# Changing a nanobody against UPF0102 protein Athens101428_277

The target was the bacterial UPF0102 protein Athens101428_277.

Target sequence: MDRSQNKSIGNVGEELAAEFLRREKYKILGRNINYPFGEIDILARDRDGAIVIVEVKTVRGFGWGGAADLVRHSKQQKLRLLARAITQEFPKNNLRIDVIAIDGDEINHIKNAVF

Starting nanobody, numbered sequentially along the chain: QVQLQESGGGLVQAGGSLRLSCAASGSISGIDIMGWYRQAPGKEREFVAAITRGGITVYRDSVKGRFTISRDNAKNTVYLQMNSLKPEDTAVYYCAAIEFGYGDNIGYWGQGTQVTVSS

The predicted pose of the binder on its target:
Amino acid sequence: MDRSQNKSIGNVGEELAAEFLRREKYKILGRNINYPFGEIDILARDRDGAIVIVEVKTVRGFGWGGAADLVRHSKQQKLRLLARAITQEFPKNNLRIDVIAIDGDEINHIKNAVF
Amino acid sequence: QVQLQESGGGLVQAGGSLRLSCAASGSISGIDIMGWYRQAPGKEREFVAAITRGGITVYRDSVKGRFTISRDNAKNTVYLQMNSLKPEDTAVYYCAAIEFGYGDNIGYWGQGTQVTVSS
């Protein structure tokens, strides 16, 4: 089995998530945004003006329960720190953290997956 | 364990059309996404289009509205219909299949087919 570490093939989940958000009329503000304590996959603004940190997960099966179980506790803590940094950039906007979970059959957008 | 065989490349005048095909064989039940990438000489391989097992599609911005990806589930084949071709589309086009894992995704590549668009 030939395994590829090509960044282009590794990013297909993020491409799917971004296109899904655009179809839902979100504005993509940035992608792969790095901070010293973590990275944001997608930063977007929804129709109502809320700023949304989006964590993208490609999944095989649903043996892990609900949306919060898709993101490990340590990553949840990093996402909360990222949210505090983003609040300083957008002080007038509501902020939330969403997960977009992608398998081969569907895209599942889980709002407020981490709080 | 996945084999991908591309076909349909060739030489075409600007404004013309080509249809690429990619037949998948082997252990294909685990494939979550199939798609197309391209690489021009001296450049990095870049994403073109992908389609999920469920039929959800995504395209590179520069090809939206000109290229259409589709699949034939009975033949385990994915197609890329390329219309309004430009010289900038000249590249080797690679079929890719992606299997989602529990940590890393697993990618399979075809051998590539040359597309040349003359001005």

All structures and effects on binding described here were computed, so they are plausible estimates and not measurements.

## 1. Threonine 52 to methionine

In the starting binder, Thr52 of the CDR2 loop touched only target Leu16. Changing it to methionine was predicted to improve binding, and this variant became the baseline, the design on which changes were made until another outranked it.

Met52 kept Leu16 and also reached target Ile102, Gly104, Asp105, Glu106 and Ile107, although binder Arg45 lost a backbone hydrogen bond to target Ser8. The longer, flexible side chain probably filled space between the target's helix and the neighboring strands and loop.

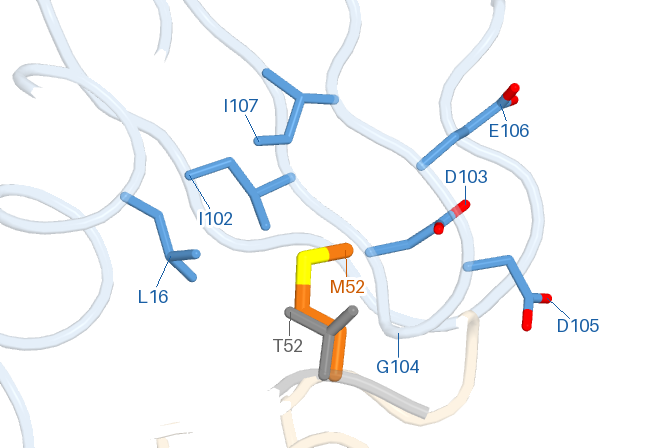
Threonine 52 to methionine, with the old side chain gray, the new one orange and target residues, including Leu16, Ile102 and Ile107, blue. Dashes in these pictures mark polar contacts in a single prediction; the text follows the consensus of the predictions, so the two can differ.

## 2. Glycine 30 to glutamate and glycine 54 to serine

Binder Gly30 in CDR1 had no consistent partner, while Gly54 in CDR2 shared a backbone hydrogen bond with target Gly104. The double change ranked about level with the baseline and was not kept.

Glu30 formed a salt bridge and a backbone hydrogen bond with target Arg60. Ser54 retained the Gly104 bond, rested against target Asp105 and hydrogen-bonded to its backbone. These polar contacts may only have repaid the cost of displacing water.

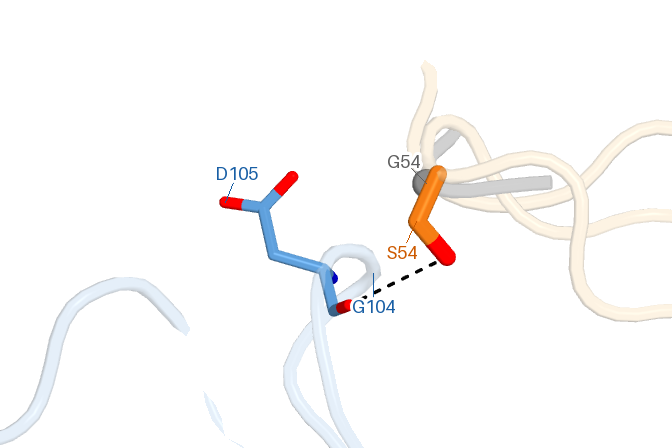
Glycine 54 to serine, beside target Gly104 and Asp105.

## 3. Glycine 54 to tyrosine and alanine 96 to tryptophan

Aromatic residues replaced binder Gly54, the backbone partner of target Gly104, and Ala96 in CDR3, which made no lasting target contact. The variant came out far behind in the prediction.

The binder could no longer be placed reliably. Crowding at the target loop or within the nanobody was possible, but neither change was tested alone.

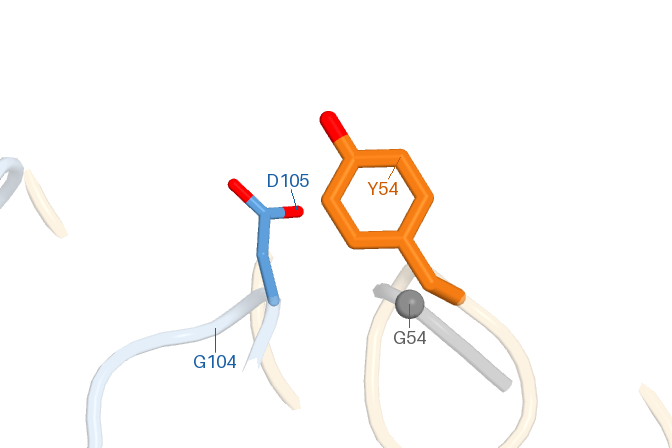
Glycine 54 to tyrosine, overlaid on the baseline pose near target Gly104 and Asp105.

## 4. Arginine 53 to phenylalanine

Arg53 in the binder's CDR2 lay against target Gly104, shared a backbone hydrogen bond with it and formed a salt bridge with target Asp105. With phenylalanine there, the design ranked worse.

Only the backbone bond survived, and binder Phe100 lost contact with target Val59. An uncharged ring presumably suited this acidic loop less well than arginine did.

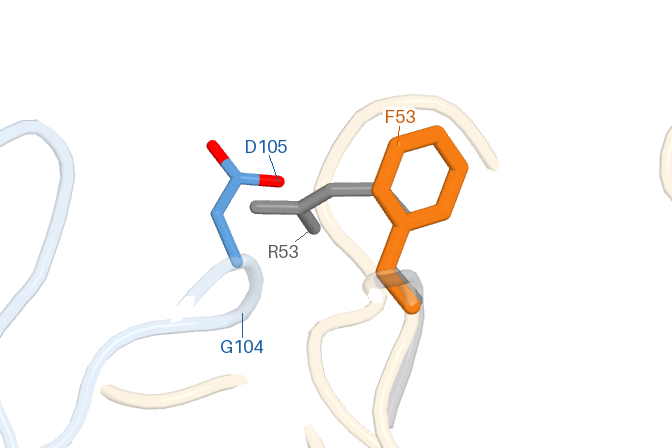
Arginine 53 to phenylalanine, with target Gly104 and Asp105.

## 5. Glycine 30 to glutamate

Binder Gly30, which had no regular contact with the target, was now changed alone. Predicted binding was essentially unchanged, and the baseline stood.

Glu30 again paired with target Arg60. A salt bridge exposed to water often yields little net gain, which may have been the case here.

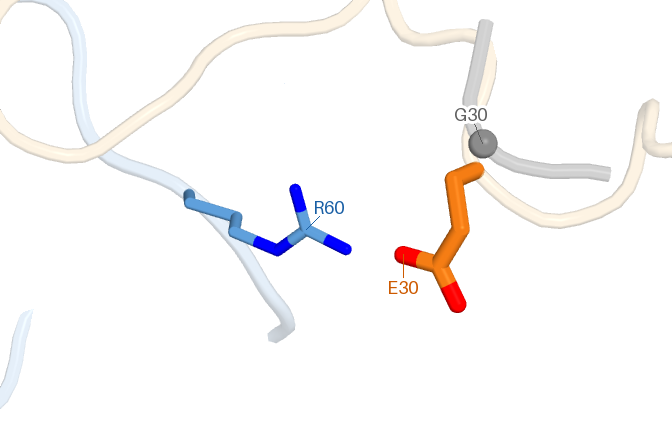
Glycine 30 to glutamate, near target Arg60.

## 6. Valine 58 to glutamate

Val58 in the binder's CDR2 sat against Glu15, Leu16 and Glu19 on the target helix. Glutamate in its place was predicted to impair binding severely.

No dependable arrangement of the complex emerged. The change probably removed nonpolar contact with Leu16 while pushing a negative charge between two others.

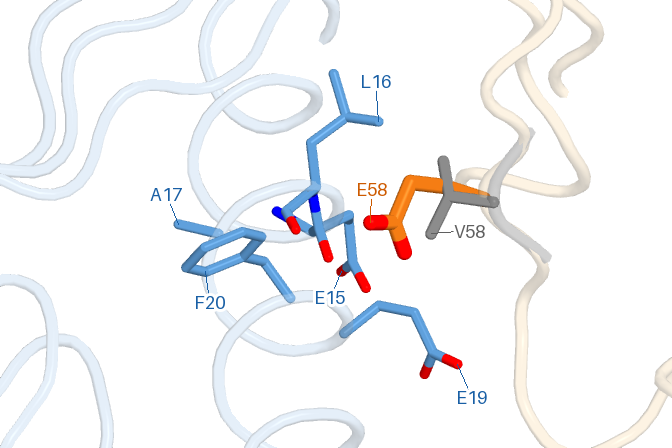
Valine 58 to glutamate, superimposed on the baseline pose beside target Glu15, Leu16 and Glu19.

## 7. Asparagine 105 to lysine

In CDR3, binder Asn105 hydrogen-bonded to target Thr58. The lysine variant was roughly equal by the score and was set aside.

Lys105 found no stable partner. Binder Tyr37 also lost its hydrogen bond to target Ser8, and binder Ile98 its contact with target Ile9, suggesting that these interactions were dispensable.

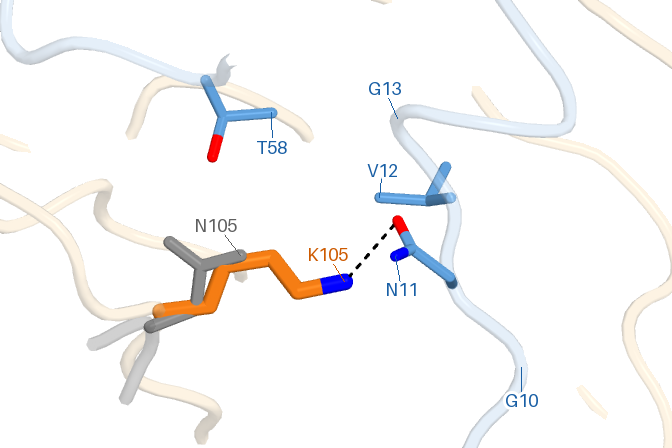
Asparagine 105 to lysine, with target Asn11, Val12 and Thr58.

## 8. Methionine 52 to threonine and isoleucine 56 to arginine

Binder Met52 spanned target Leu16, Ile102 and Gly104 through Ile107, and its CDR2 neighbor Ile56 also touched Ile107. Changing both gave a far inferior design by the score.

Its position on the target was uncertain. Shortening one nonpolar side chain and putting a charge in place of the other likely disrupted a shared hydrophobic patch, though their effects could not be separated.

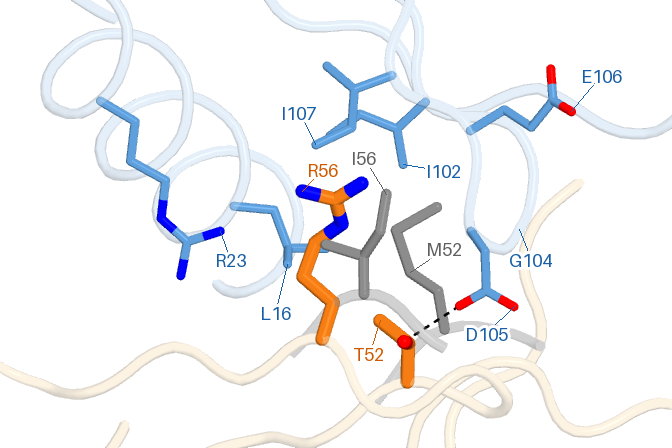
Methionine 52 to threonine and isoleucine 56 to arginine, near target Leu16, Arg23, Ile102 and Ile107.

## 9. Glutamate 99 to tryptophan

Glu99 in the binder's CDR3 formed a salt bridge with target Arg60. Tryptophan left the ranking about where it was, so glutamate stayed.

Trp99 only grazed Arg60. Binder Asp32 gained a hydrogen bond to the backbone of target Gly104, while binder Ile33 lost target Val12. Either the salt bridge mattered little or these shifts offset its loss.

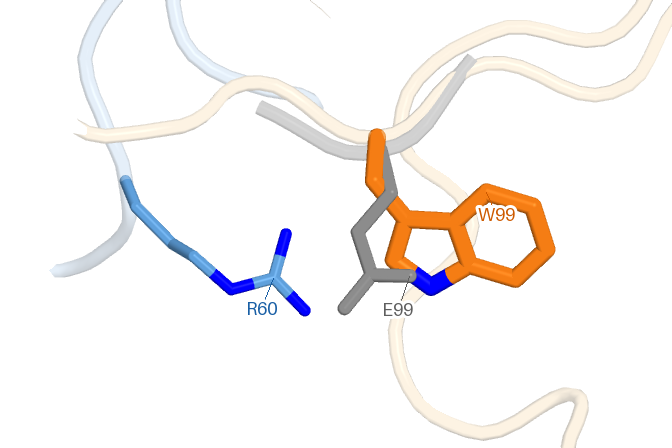
Glutamate 99 to tryptophan, beside target Arg60.

## 10. Glycine 54 to valine and phenylalanine 100 to serine

Binder Gly54 bonded to the backbone of target Gly104. Phe100 in CDR3 nestled among target Thr58, Val59, Ile102 and Asp103, with a backbone hydrogen bond to Arg60. Together, the changes ranked far worse.

The prediction gave no trustworthy binding position. Removing the ring may have emptied an important site, and branched valine may have fitted the CDR2 turn poorly.

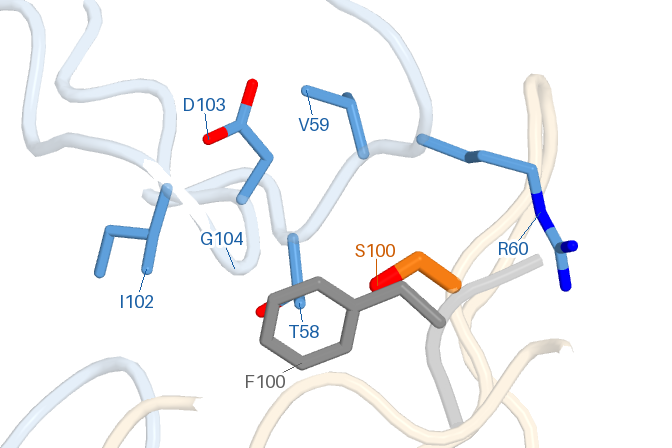
Phenylalanine 100 to serine, among target Thr58, Val59, Arg60 and Ile102.

## 11. Valine 58 to asparagine and asparagine 105 to glutamine

Binder Val58 covered target Glu15, Leu16 and Glu19, while binder Asn105 bonded to target Thr58. This variant fell far behind the baseline in the prediction.

Its contacts could not be assigned with confidence. Since position 105 had tolerated lysine, suspicion fell mainly on Asn58, hinting that even an uncharged polar group was a poor substitute for valine.

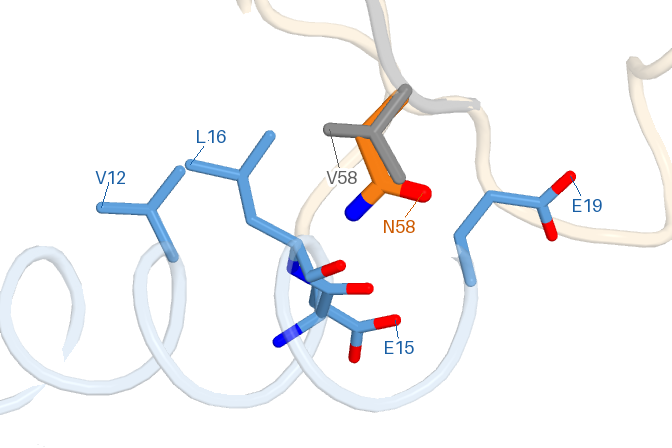
Valine 58 to asparagine, laid over the baseline pose with target Val12, Glu15, Leu16 and Glu19.

## 12. Glycine 54 to serine and isoleucine 56 to phenylalanine

Binder Gly54 had its backbone bond to target Gly104, and Ile56 touched only target Ile107. The variant ranked far better, and both changes joined Met52 in the new baseline.

Phe56 kept Ile107 and extended to Leu16, Glu19, Phe20 and Arg23 on the target helix. Ser54 leaned on target Asp105 without the Gly104 bond. Binder Ile33 shifted from target Val12 to Leu16, and Met52 lost target Ile102. A ring bridging helix and strand was a plausible explanation, given the level result with Ser54 in variant 2, but Phe56 was not tested alone and the gain belonged to the pair.

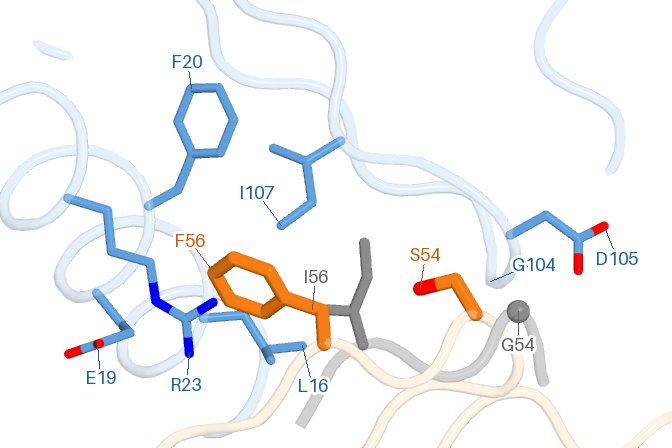
Isoleucine 56 to phenylalanine and glycine 54 to serine, with target Leu16, Phe20, Arg23, Asp105 and Ile107.

## 13. Methionine 52 to threonine and phenylalanine 100 to methionine

Binder Met52 now touched target Leu16, Gly104, Glu106 and Ile107, while Phe100 still engaged target Thr58 through Arg60, Ile102 and Asp103. Replacing both was predicted to impair binding.

Thr52 reached only target Leu16 and Asp105. Met100 met target Val12, Thr58 and Gly104 and lacked the Arg60 bond. Among other shifts, binder Arg53 lost its salt bridge. Poorer filling of either site could have accounted for the decline.

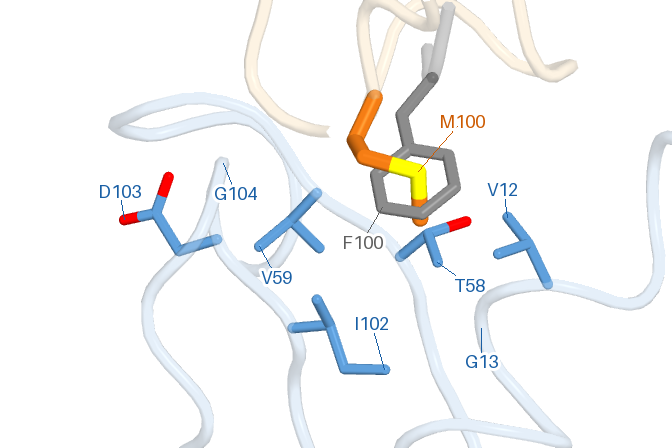
Phenylalanine 100 to methionine, near target Val12, Thr58, Ile102 and Gly104.

## 14. Phenylalanine 100 to histidine

Binder Phe100, seated against target Thr58, Val59, Ile102 and Asp103, was next changed on its own. Histidine was inferior by the score.

His100 touched target Thr58, Arg60 and Gly104 and hydrogen-bonded to the Gly104 backbone, while binder Arg53 again lost its salt bridge. The smaller, polar ring apparently could not make up for the lost contact with Val59 and Ile102.

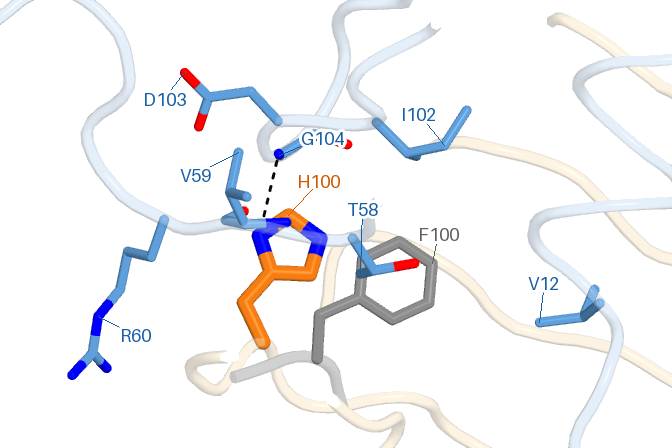
Phenylalanine 100 to histidine, with target Thr58, Val59, Arg60, Ile102 and Gly104.

## 15. Phenylalanine 56 to arginine

Binder Phe56 lay across target Leu16, Glu19, Phe20, Arg23 and Ile107. With arginine there, the design ranked far worse.

The modelled complex became unreliable. A positive charge was probably unwelcome on this largely nonpolar patch beside Arg23, even with Glu19 nearby.

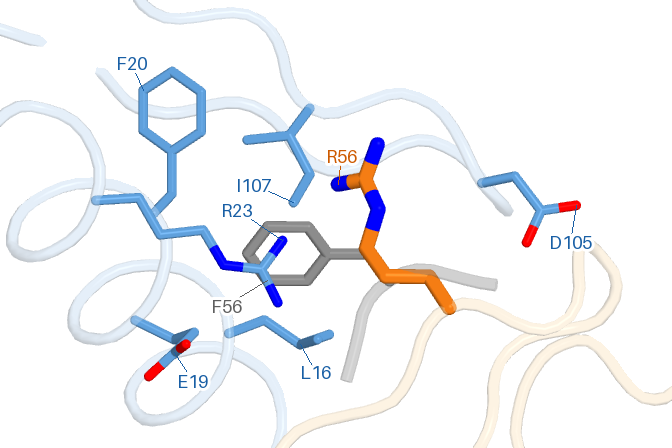
Phenylalanine 56 to arginine, beside target Leu16, Glu19, Phe20 and Arg23.

## 16. Isoleucine 33 to phenylalanine

Ile33 in the binder's CDR1 rested on target Leu16. The prediction put the phenylalanine variant far behind.

Phe33 touched target Val12 instead, and binder Ile98 lost its own contact with Val12. The ring may have crowded its neighbors, although these modest shifts did not fully explain so large a drop.

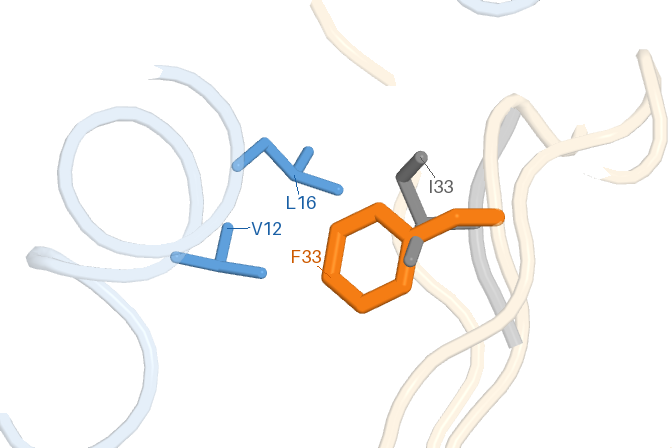
Isoleucine 33 to phenylalanine, with target Val12 and Leu16.

## 17. Phenylalanine 56 to arginine and asparagine 105 to proline

Binder Phe56 linked the target helix to Ile107, and binder Asn105 bonded to target Thr58. The two changes were predicted to impair binding greatly.

No clear placement was found. Arg56 alone had done the same in variant 15, so any effect of proline was hidden.

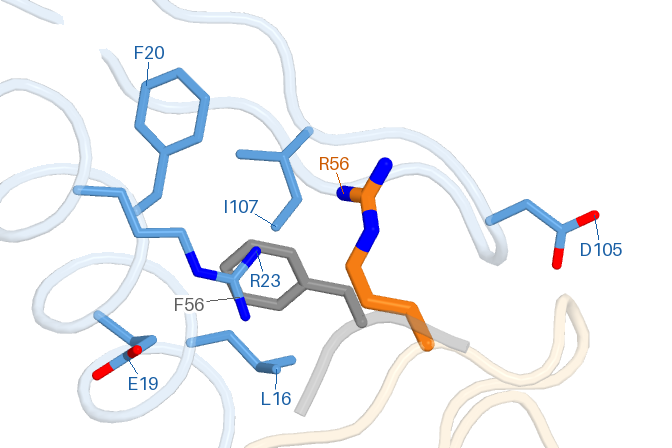
Phenylalanine 56 to arginine, among target Leu16, Phe20, Arg23 and Ile107.

## 18. Glycine 107 to valine

Gly107 in the binder's CDR3 just brushed target Ile9. Valine came out about even and was not adopted.

Val107 made fuller contact with Ile9. Binder Tyr37 also met Ile9, moving its hydrogen bond from the backbone of target Ser8 to that of Ile9. Extra contact at this end of the helix seemed to add little.

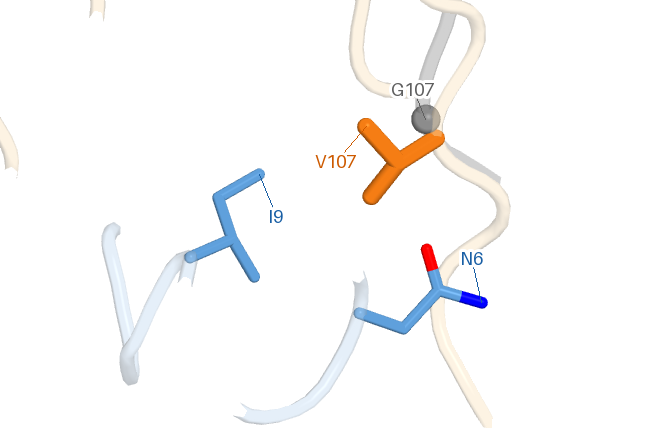
Glycine 107 to valine, near target Asn6 and Ile9.

## 19. Asparagine 105 to aspartate and isoleucine 106 to phenylalanine

Binder Asn105 bonded to target Thr58, while its CDR3 neighbor Ile106 had no persistent target contact. The variant ranked about the same, leaving the baseline in place.

Asp105 preserved the bond, Phe106 skimmed target Asn6 and Ile9, and binder Tyr37 again shifted to Ile9. Binder Glu99 also settled against target Arg60. The new ring probably buried too little surface to matter.

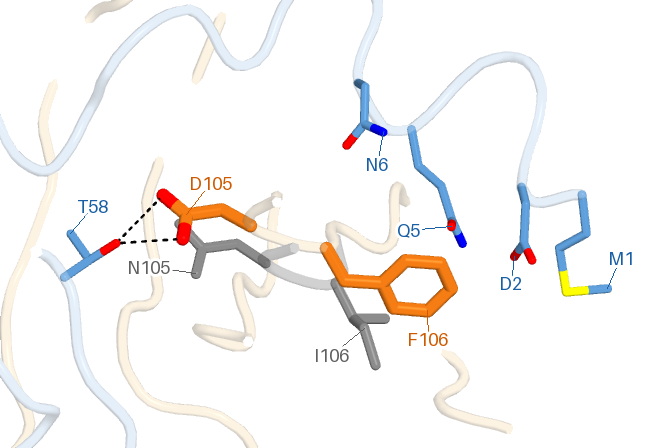
Asparagine 105 to aspartate and isoleucine 106 to phenylalanine, with target Gln5, Asn6 and Thr58.

## What this target wants from a binder

The best design was variant 12, carrying Met52, Ser54 and Phe56. It ranked far better than the start, and its interface was predicted with moderate confidence.

Final sequence: QVQLQESGGGLVQAGGSLRLSCAASGSISGIDIMGWYRQAPGKEREFVAAIMRSGFTVYRDSVKGRFTISRDNAKNTVYLQMNSLKPEDTAVYYCAAIEFGYGDNIGYWGQGTQVTVSS

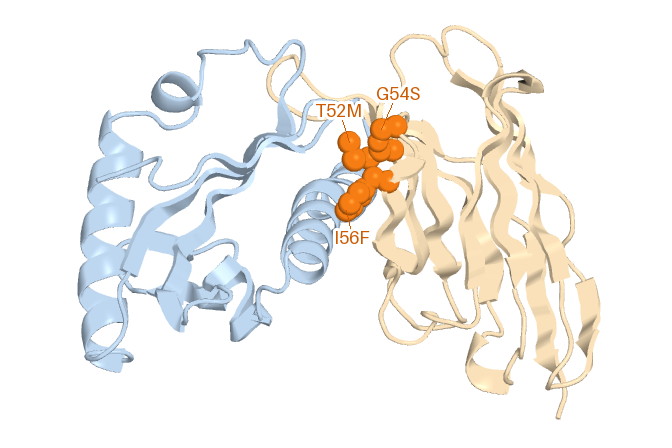
The final complex, with the target pale blue, the binder pale orange and side chains that differ from the start as orange spheres.

The predictions favored nonpolar coverage of target Leu16, Phe20 and Ile107 by CDR2: a long, flexible methionine at binder position 52, phenylalanine at 56 together with serine at 54, and a compact valine at 58. They also favored phenylalanine at 100 against target Val59 and Ile102, isoleucine at 33 against the helix, and arginine at 53 facing target Asp105. Binder positions 30, 99, 105, 106 and 107 accepted changes without clear gain, even when contacts were added.

The predictions argued against arginine at 56, glutamate and probably other polar residues at 58, phenylalanine at 33 or 53, and smaller or more polar residues at 100. Tyrosine or valine at 54 and tryptophan at 96 also looked risky, although each appeared only alongside another change.